# Fitting a minibinder to a phage head-tail connector protein

The binder covered a largely helical surface of a phage gp6-like head-tail connector protein from Rhizobiaceae. Leucines, methionines and alanines made up much of this surface, with serines among them and charged residues toward one end.

Target sequence: MDQTRRFDDLDGGEAAGTARLNLEARMTVLEIVSITSLAMALDTSENANVDHAKGIASLILDTVHHRCRELGMTDEGSQSAHRYADELLSTALLSLYPNG

Starting binder, 93 residues: SKKLAKELLEFIAKLKTLADKYVAEAKEKKKGSDDKEKYDEVMEMLDRMYGLLVAHQDVLENNDDISEKNLKLILIVITGIKDVIIDIGKLVN

Backbone model:
Amino acid sequence: MDQTRRFDDLDGGEAAGTARLNLEARMTVLEIVSITSLAMALDTSENANVDHAKGIASLILDTVHHRCRELGMTDEGSQSAHRYADELLSTALLSLYPNG
Amino acid sequence: SKKLAKELLEFIAKLKTLADKYVAEAKEKKKGSDDKEKYDEVMEMLDRMYGLLVAHQDVLENNDDISEKNLKLILIVITGIKDVIIDIGKLVN
Repeated sequence: MDQTRRFDDLDGGEAAGTARLNLEARMTVLEIVSITSLAMALDTSENANVDHAKGIASLILDTVHHRCRELGMTDEGSQSAHRYADELLSTALLSLYPNG
Repeated sequence: SKKLAKELLEFIAKLKTLADKYVAEAKEKKKGSDDKEKYDEVMEMLDRMYGLLVAHQDVLENNDDISEKNLKLILIVITGIKDVIIDIGKLVN
């Protein structure tokens, strides 16, 4: 017998429930990354090297993990958030430091 | 870098318009729907992304010396916000 939840926050279809979980994870990440991007834009200091950028990216990933726990996200939601954040930050690092 | 900042502001304005369009559509579909909570959730998600767009717009409008690297970072983040808005729009339609 399936032990899935019956209280229908998934009412209206399984595909809709998965899409909502994915969107929540992505929005959470974007909210965290937006705070960082705006803080960096306002701070004109020039710590412009790939090692510092990787350190900031690692801090962002730790923050995503901590925030997902604070929000009580499921393991699936938290993993989705981490994967999305990793993809976004990897894209940013390659764009800003294409040669590493 | 003044050119990239201007392009970012134009991009943000288009995304704010798109989010407003989806909010209006969600409000109309809510009226005829048995699943009103779905559309309330959609509108809440759009409001969260709209708030991020406004925050980036404000920083870009009030700071004229943002480095090109930081402008590119903002572009990456705004592109992620765009992708989410589009995917939320799929839930409306």

The binder's second and third helices lay against the target. Each mutant was compared with the parent sequence, meaning the best design up to that point. All structures, and every gain, loss or tie described here, were computed rather than measured.

## 1. H56N+N70L+I81F

Binder H56 lay against target S34 and L38 and hydrogen-bonded to S37. Binder N70 touched target M40 and A41, hydrogen-bonding to the M40 backbone, and binder I81 met target L30.

The mutant was far inferior by the score, and no reliable bound arrangement emerged. Disrupting two hydrogen bonds while adding a bulky ring may have spoiled the fit, but no substitution could be blamed individually.

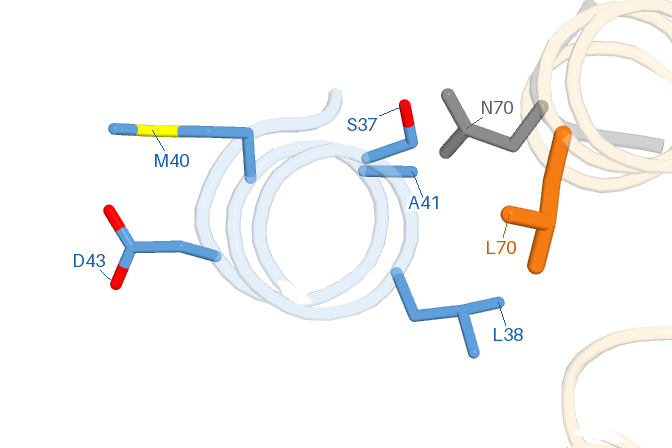
N70L near target M40 and A41, with the old side chain gray, the new one orange and target residues blue. The close-ups each come from a single predicted structure, whose polar contacts are dashed; the text follows the consensus of the predictions, so the two can differ.

## 2. R48K+L73Y+I81K

Binder R48 formed salt bridges with target E24 and E31 and leaned on M27. Binder L73 contacted target S37 and M40, while I81 rested on target L30.

By the score, this mutant was also far inferior. Its placement on the target was uncertain. Burying a lysine charge or a tyrosine hydroxyl among nonpolar groups is costly, and either might have contributed.

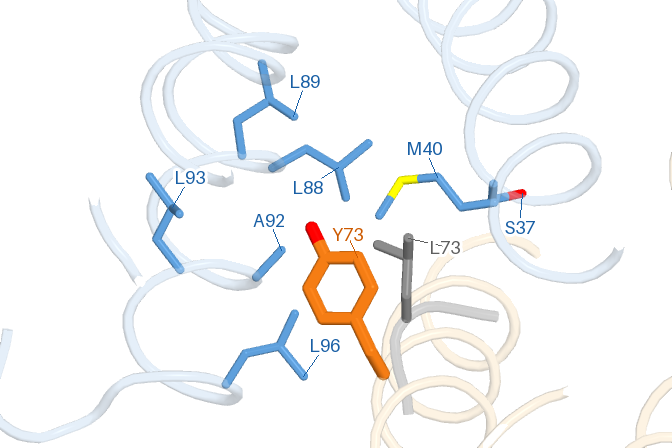
L73Y laid onto the parent's pose, near target S37, M40 and A92.

## 3. E41R

Binder E41 formed a salt bridge with target R20. Reversing its charge left the score essentially unchanged, and the parent sequence was kept.

The new arginine sat close to the like charge of target R20, while binder K72 gained contact with target L96. The salt bridge was apparently dispensable, perhaps because water screened the charges.

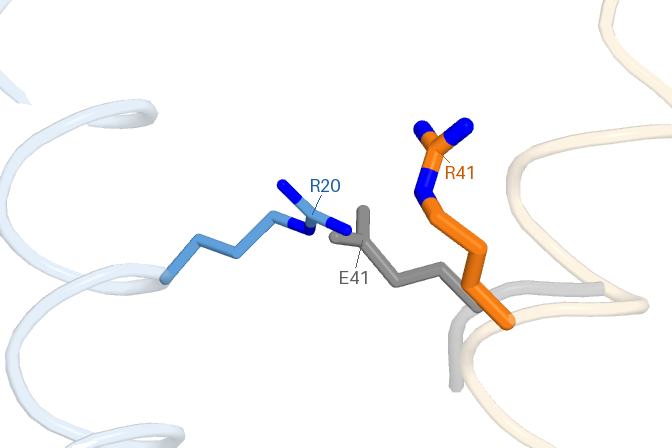
E41R beside target R20.

## 4. I74M

Binder I74 only grazed target A41. The mutant was comparable to the parent sequence by the score and was not adopted.

Methionine brushed target S37, L38 and A41, and binder H56 lost its hydrogen bond to target S37. The flexible chain seemed to offer reach without firm packing.

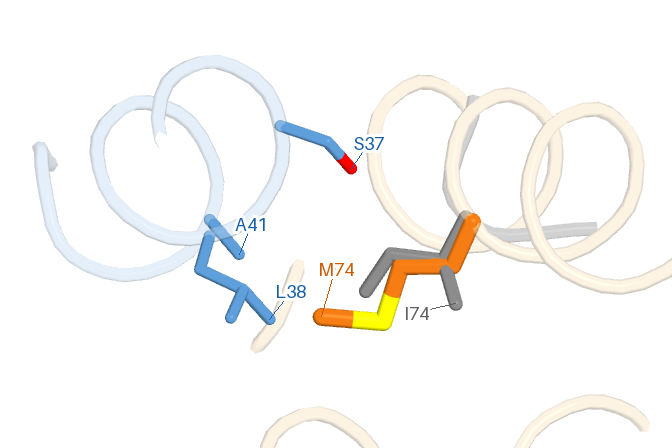
I74M near target S37, L38 and A41.

## 5. L73F

Binder L73 lay against target S37 and M40. With phenylalanine in its place, the mutant was superior by the score and became the parent sequence.

The ring kept both contacts and added target V33 and A92. Nearby, binder K69 gained a hydrogen bond to the backbone of target L96, and binder K72 packed against that leucine. A larger nonpolar side chain probably filled the space between target helices more completely. Tyrosine had offered a similar ring in mutant 2, but the accompanying substitutions obscured its effect.

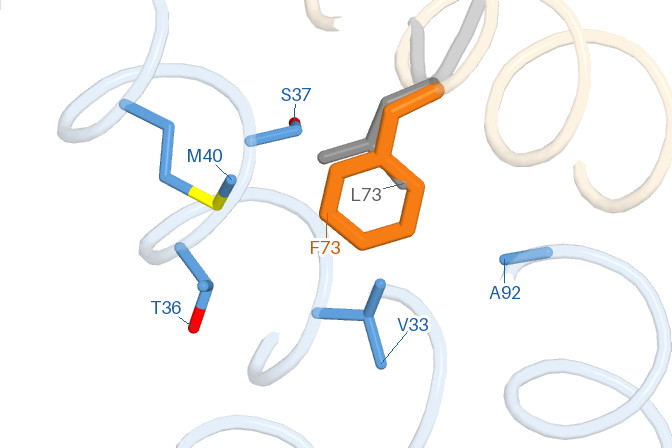
L73F among target V33, S37, M40 and A92.

## 6. G80P

Binder G80 made only glancing contact with target L30 and Y84. The score rated the proline mutant about equal, so glycine stayed.

Proline packed against target L30, and binder V77 gained target S34. However, binder I76 lost target L88, and binder V84 lost target M27 and L30. These changes may have cancelled out. Proline often disrupts helices, but it was tolerated here.

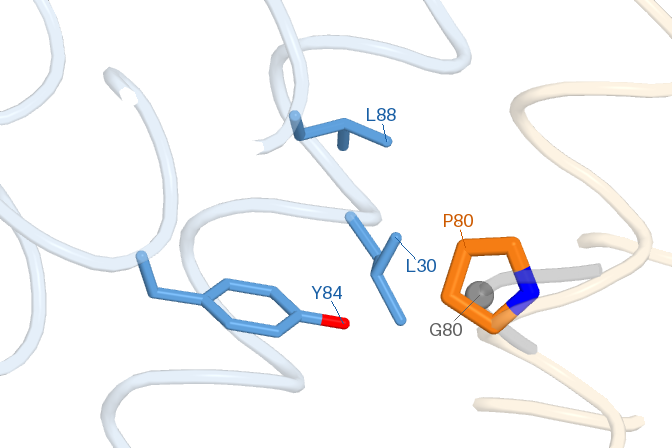
G80P near target L30, Y84 and L88.

## 7. N63F+I76F+G80V

Binder N63, in a loop, skimmed target L42. Binder I76 contacted target L88, T91 and A92, and G80 lay lightly against target L30 and Y84. The combination proved inferior by the score.

Binder F63 packed on target L42, F76 kept the isoleucine's partners, and V80 met target L30 and L88. Binder F73 exchanged target V33 for L96, while binder K69 and V84 lost packing on target L96 and M27, respectively. The added bulk may have displaced neighbours that already fitted well.

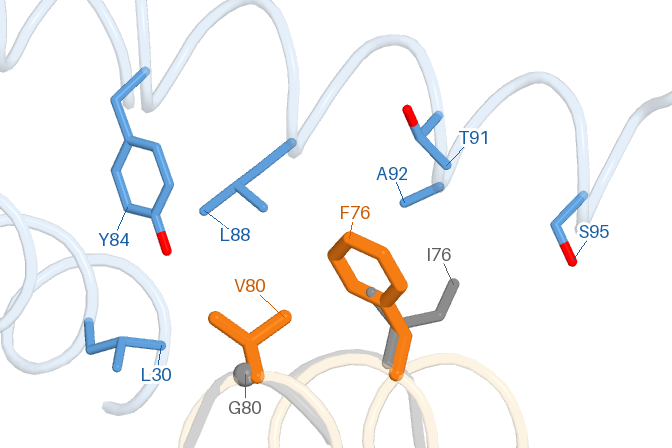
I76F+G80V facing target L30, L88, T91 and A92.

## 8. K38Y+A55V+I88M

Binder K38 and A55 were just within reach of target R20 and L38, respectively, and binder I88 packed on target L23. By the score, the mutant was inferior to the parent sequence.

Binder Y38 found no lasting partner, although V55 gained packing on target L38. Binder M88 lay on target M27 instead of L23, and binder V84 lost M27. Leaving target L23 less covered was one possible cause.

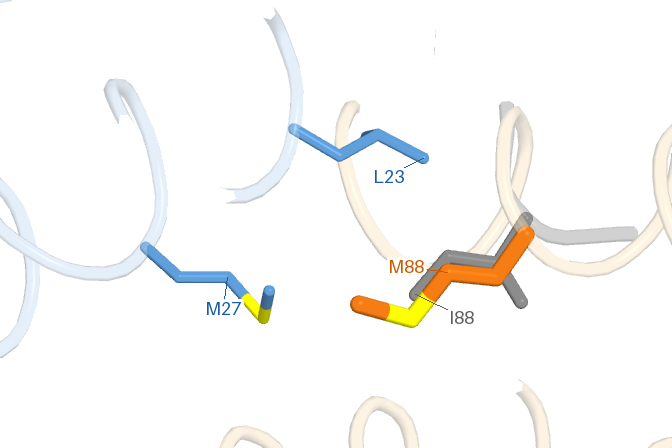
I88M near target L23 and M27.

## 9. R48V

Binder R48 paired with target E24 and E31 and rested on M27. Valine made no appreciable difference to the score and was not carried forward.

It packed on target M27 and E31 but could form neither salt bridge. Binder V77 gained target V33 and S34, while F73 lost target V33. As in mutant 3, charge pairing appeared to contribute little overall.

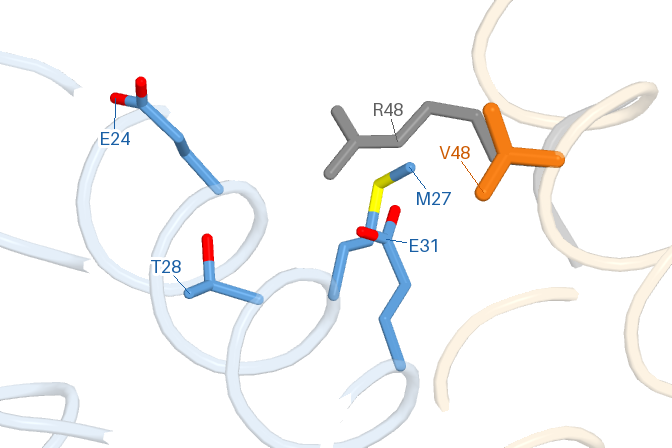
R48V near target E24, M27 and E31.

## 10. M45R+N63S+I88E

Binder M45 covered target L23 and M27, I88 also contacted target L23, and N63 grazed target L42. The score placed this mutant far below the parent sequence.

Binder R45 kept the methionine's partners and S63 remained marginal, but E88 scarcely reached target L23 and M27. Binder K69 lost its hydrogen bond, and binder V84 lost target L30. Two new charges on a nonpolar patch were the likeliest cause, since each would have to shed water on binding.

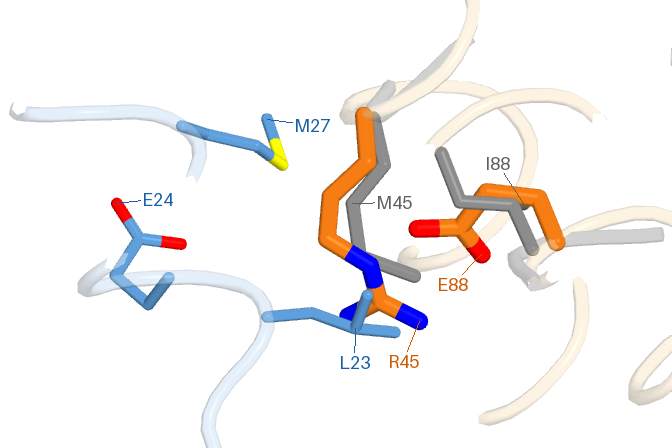
M45R+I88E near target L23, E24 and M27.

## 11. L52M

Binder L52 packed against target L30 and E31. The methionine mutant was on a par with the parent sequence, which was retained.

Methionine kept both contacts and added target S34, as did binder V77. Either nonpolar chain seemed adequate at position 52.

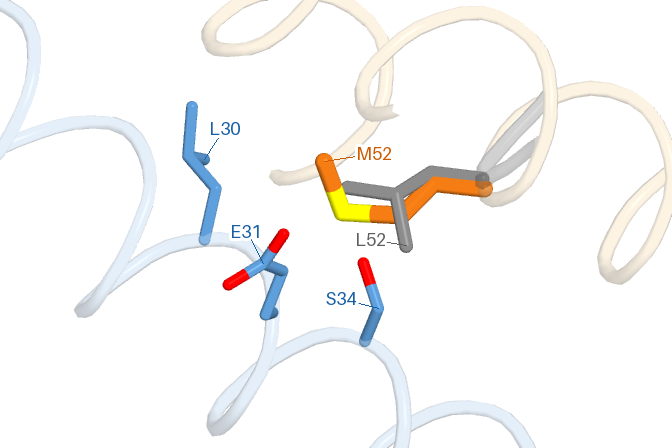
L52M beside target L30, E31 and S34.

## 12. I88V

Binder I88 rested on target L23. Shortening it to valine was neutral by the score, so isoleucine remained.

Valine still packed on target L23. This contact had weakened or disappeared in the inferior mutants carrying methionine or glutamate, suggesting that a branched nonpolar residue suited the position.

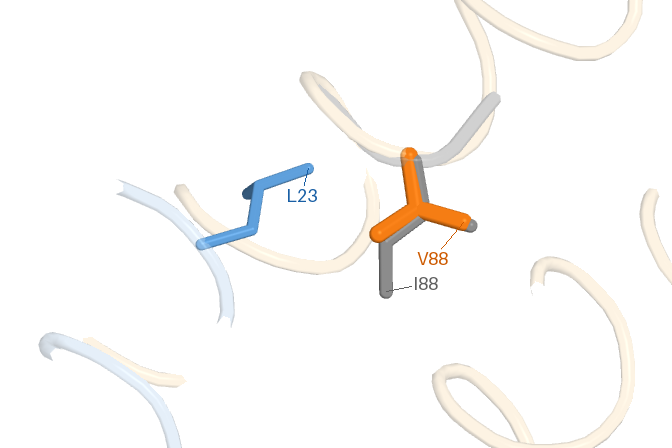
I88V against target L23.

## 13. D83P+D87N+L91V

Binder D87 formed a salt bridge with target R26, which D83 touched lightly. Binder L91 skimmed target L23. The resulting mutant was far inferior by the score.

No dependable complex was predicted. Proline may have distorted the third helix here, and asparagine removed a charge partner for target R26, but these effects could not be separated.

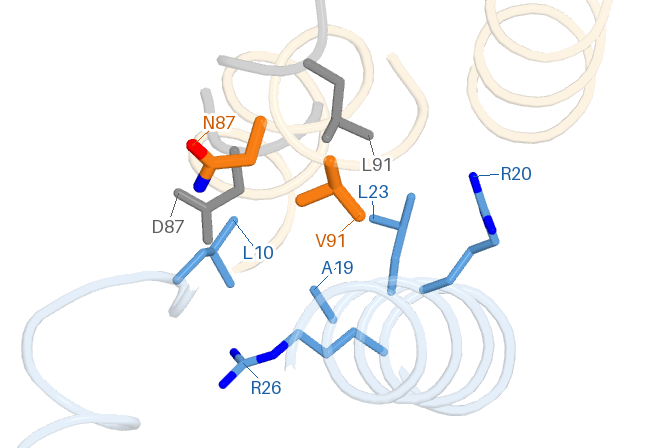
D87N+L91V near target A19, L23 and R26.

## 14. K38W+L52M+V84M

Binder K38 grazed target R20, L52 contacted target L30 and E31, and V84 lay on target R26, M27 and L30. The score was little changed, and the parent sequence stood.

Binder W38 packed on target R20 and L23, M52 added target S34, and M84 added target L23. Binder D35 replaced E41 as the salt-bridge partner of target R20, while binder R48 lost its bridge to target E24. The larger nonpolar residues were accommodated, but broader contact brought no evident benefit.

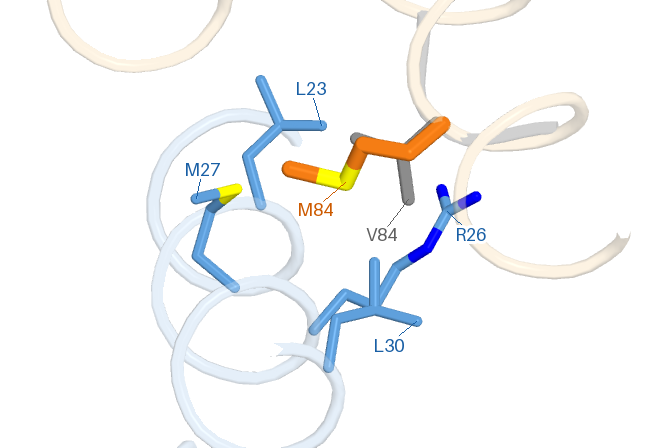
V84M among target L23, R26, M27 and L30.

## 15. D65N+K69I+G80P

Binder D65, in a loop, had no stable target contact. Binder K69 packed on target L96 and Y97 and hydrogen-bonded to the L96 backbone, while G80 brushed target L30 and Y84. Superior by the score, this mutant became the parent sequence.

Binder N65 still had no partner, I69 packed on target L96, and P80 met target L30. Binder F73 and I76 also gained target L96, although I76 lost target L88. A nonpolar cluster around that L96 may have outweighed the lost hydrogen bond. Because G80P alone had been neutral, the gain probably required at least one of the other substitutions.

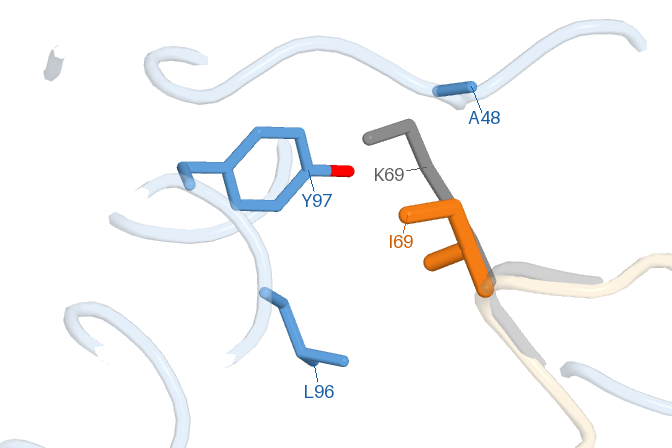
K69I near target A48, L96 and Y97.

## 16. R48H+K72L+V84R

Binder R48 bridged to target E24 and E31 and touched M27. Binder K72 lay on target L96, and V84 on target R26. This mutant was far inferior by the score.

Binder H48 packed on target M27 and E31, and L72 kept target L96. Binder R84 touched target L30 and hydrogen-bonded to target Y84, but it brought positive charge against target R26, which lost its salt bridge with binder D87. Binder I76 also lost target L96. Since position 48 had earlier tolerated losing its charge, disruption around target R26 was the more plausible explanation.

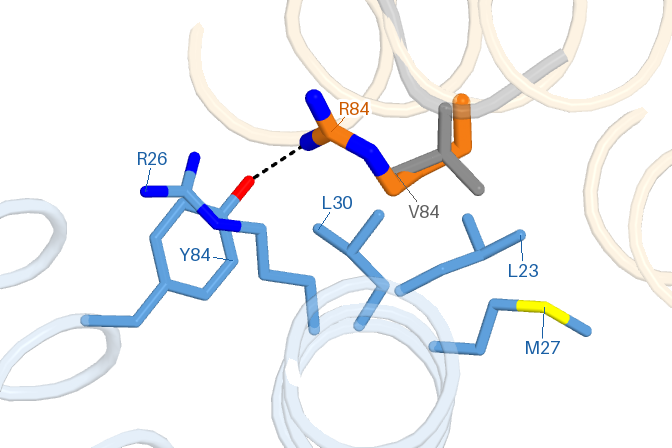
V84R near target R26, L30 and Y84.

## 17. M43F+V59N+I74F

Binder M43 made no persistent target contact, V59 packed on target L38 and L42, and I74 grazed target S37 and A41. The mutant was superior by the score, and all three substitutions were kept.

The binder shifted on the target. Binder F74 packed on target S34, S37 and L38, whereas F43 and N59 had no stable target contacts. Binder M49 moved from target M27 to S34, and M45 gained target E31. Binder R48 lost target E24 and M27, and E41 approached the like charge of target E31. The rigid ring at 74 may have settled where methionine had only brushed, although the other substitutions could also have driven the shift.

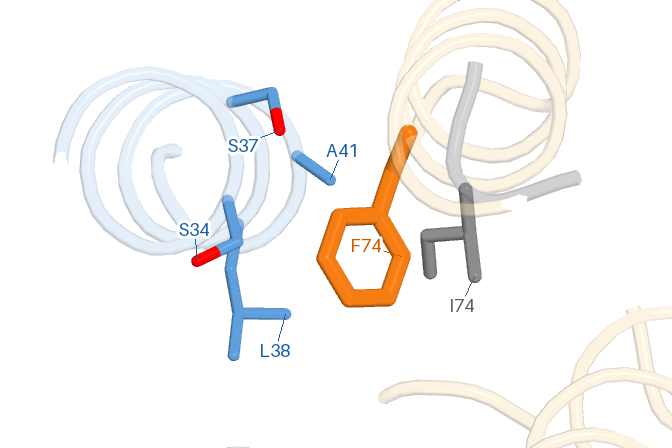
I74F near target S34, S37, L38 and A41.

## The resulting design

Mutant 17 was the best overall, far superior to the start by the score, and its interface was predicted with confidence. It carried M43F+V59N+D65N+K69I+L73F+I74F+G80P.

Final binder: SKKLAKELLEFIAKLKTLADKYVAEAKEKKKGSDDKEKYDEVFEMLDRMYGLLVAHQDNLENNDNISEINLKFFLIVITPIKDVIIDIGKLVN

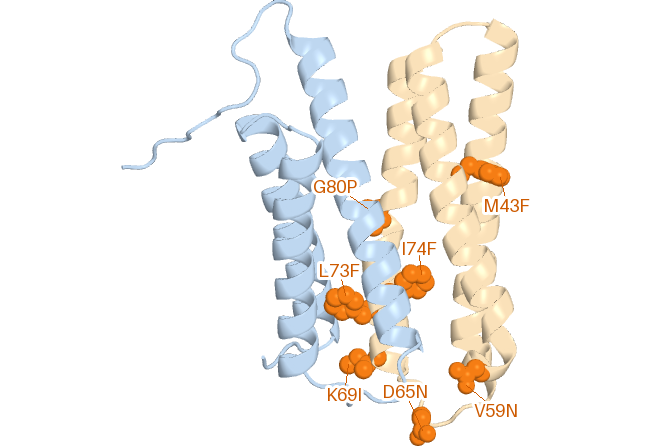
The whole final complex, with the target pale blue, the binder pale orange and side chains that differ from the start as orange spheres.

## What the predictions favored

The predictions favored close nonpolar packing, especially from the third helix. Phenylalanine at binder position 73 had the clearest individual support, and finally contacted target S37, M40, L89, A92, L93 and L96. Phenylalanine at 74, against target S34, S37 and L38, and isoleucine at 69, against target L96 and Y97, were favored within combinations.

Aliphatic binder residues covered much of the rest: I76 on target A92 and L96, V77 on target V33 and L88, P80 and I81 on target L30, and V84 on target R26 and M27. Isoleucine or valine at binder position 88 suited target L23. From the second helix, M45 covered target M27 and L30, and L52 and L53 covered target L38.

The salt bridges of binder E41 and R48 were individually expendable, whereas that between binder D87 and target R26 persisted, though it was never tested alone. The predictions disfavored combinations that put charges at binder positions 45, 81, 84 or 88, proline at 83, or added bulk at 63, 76 and 80 together.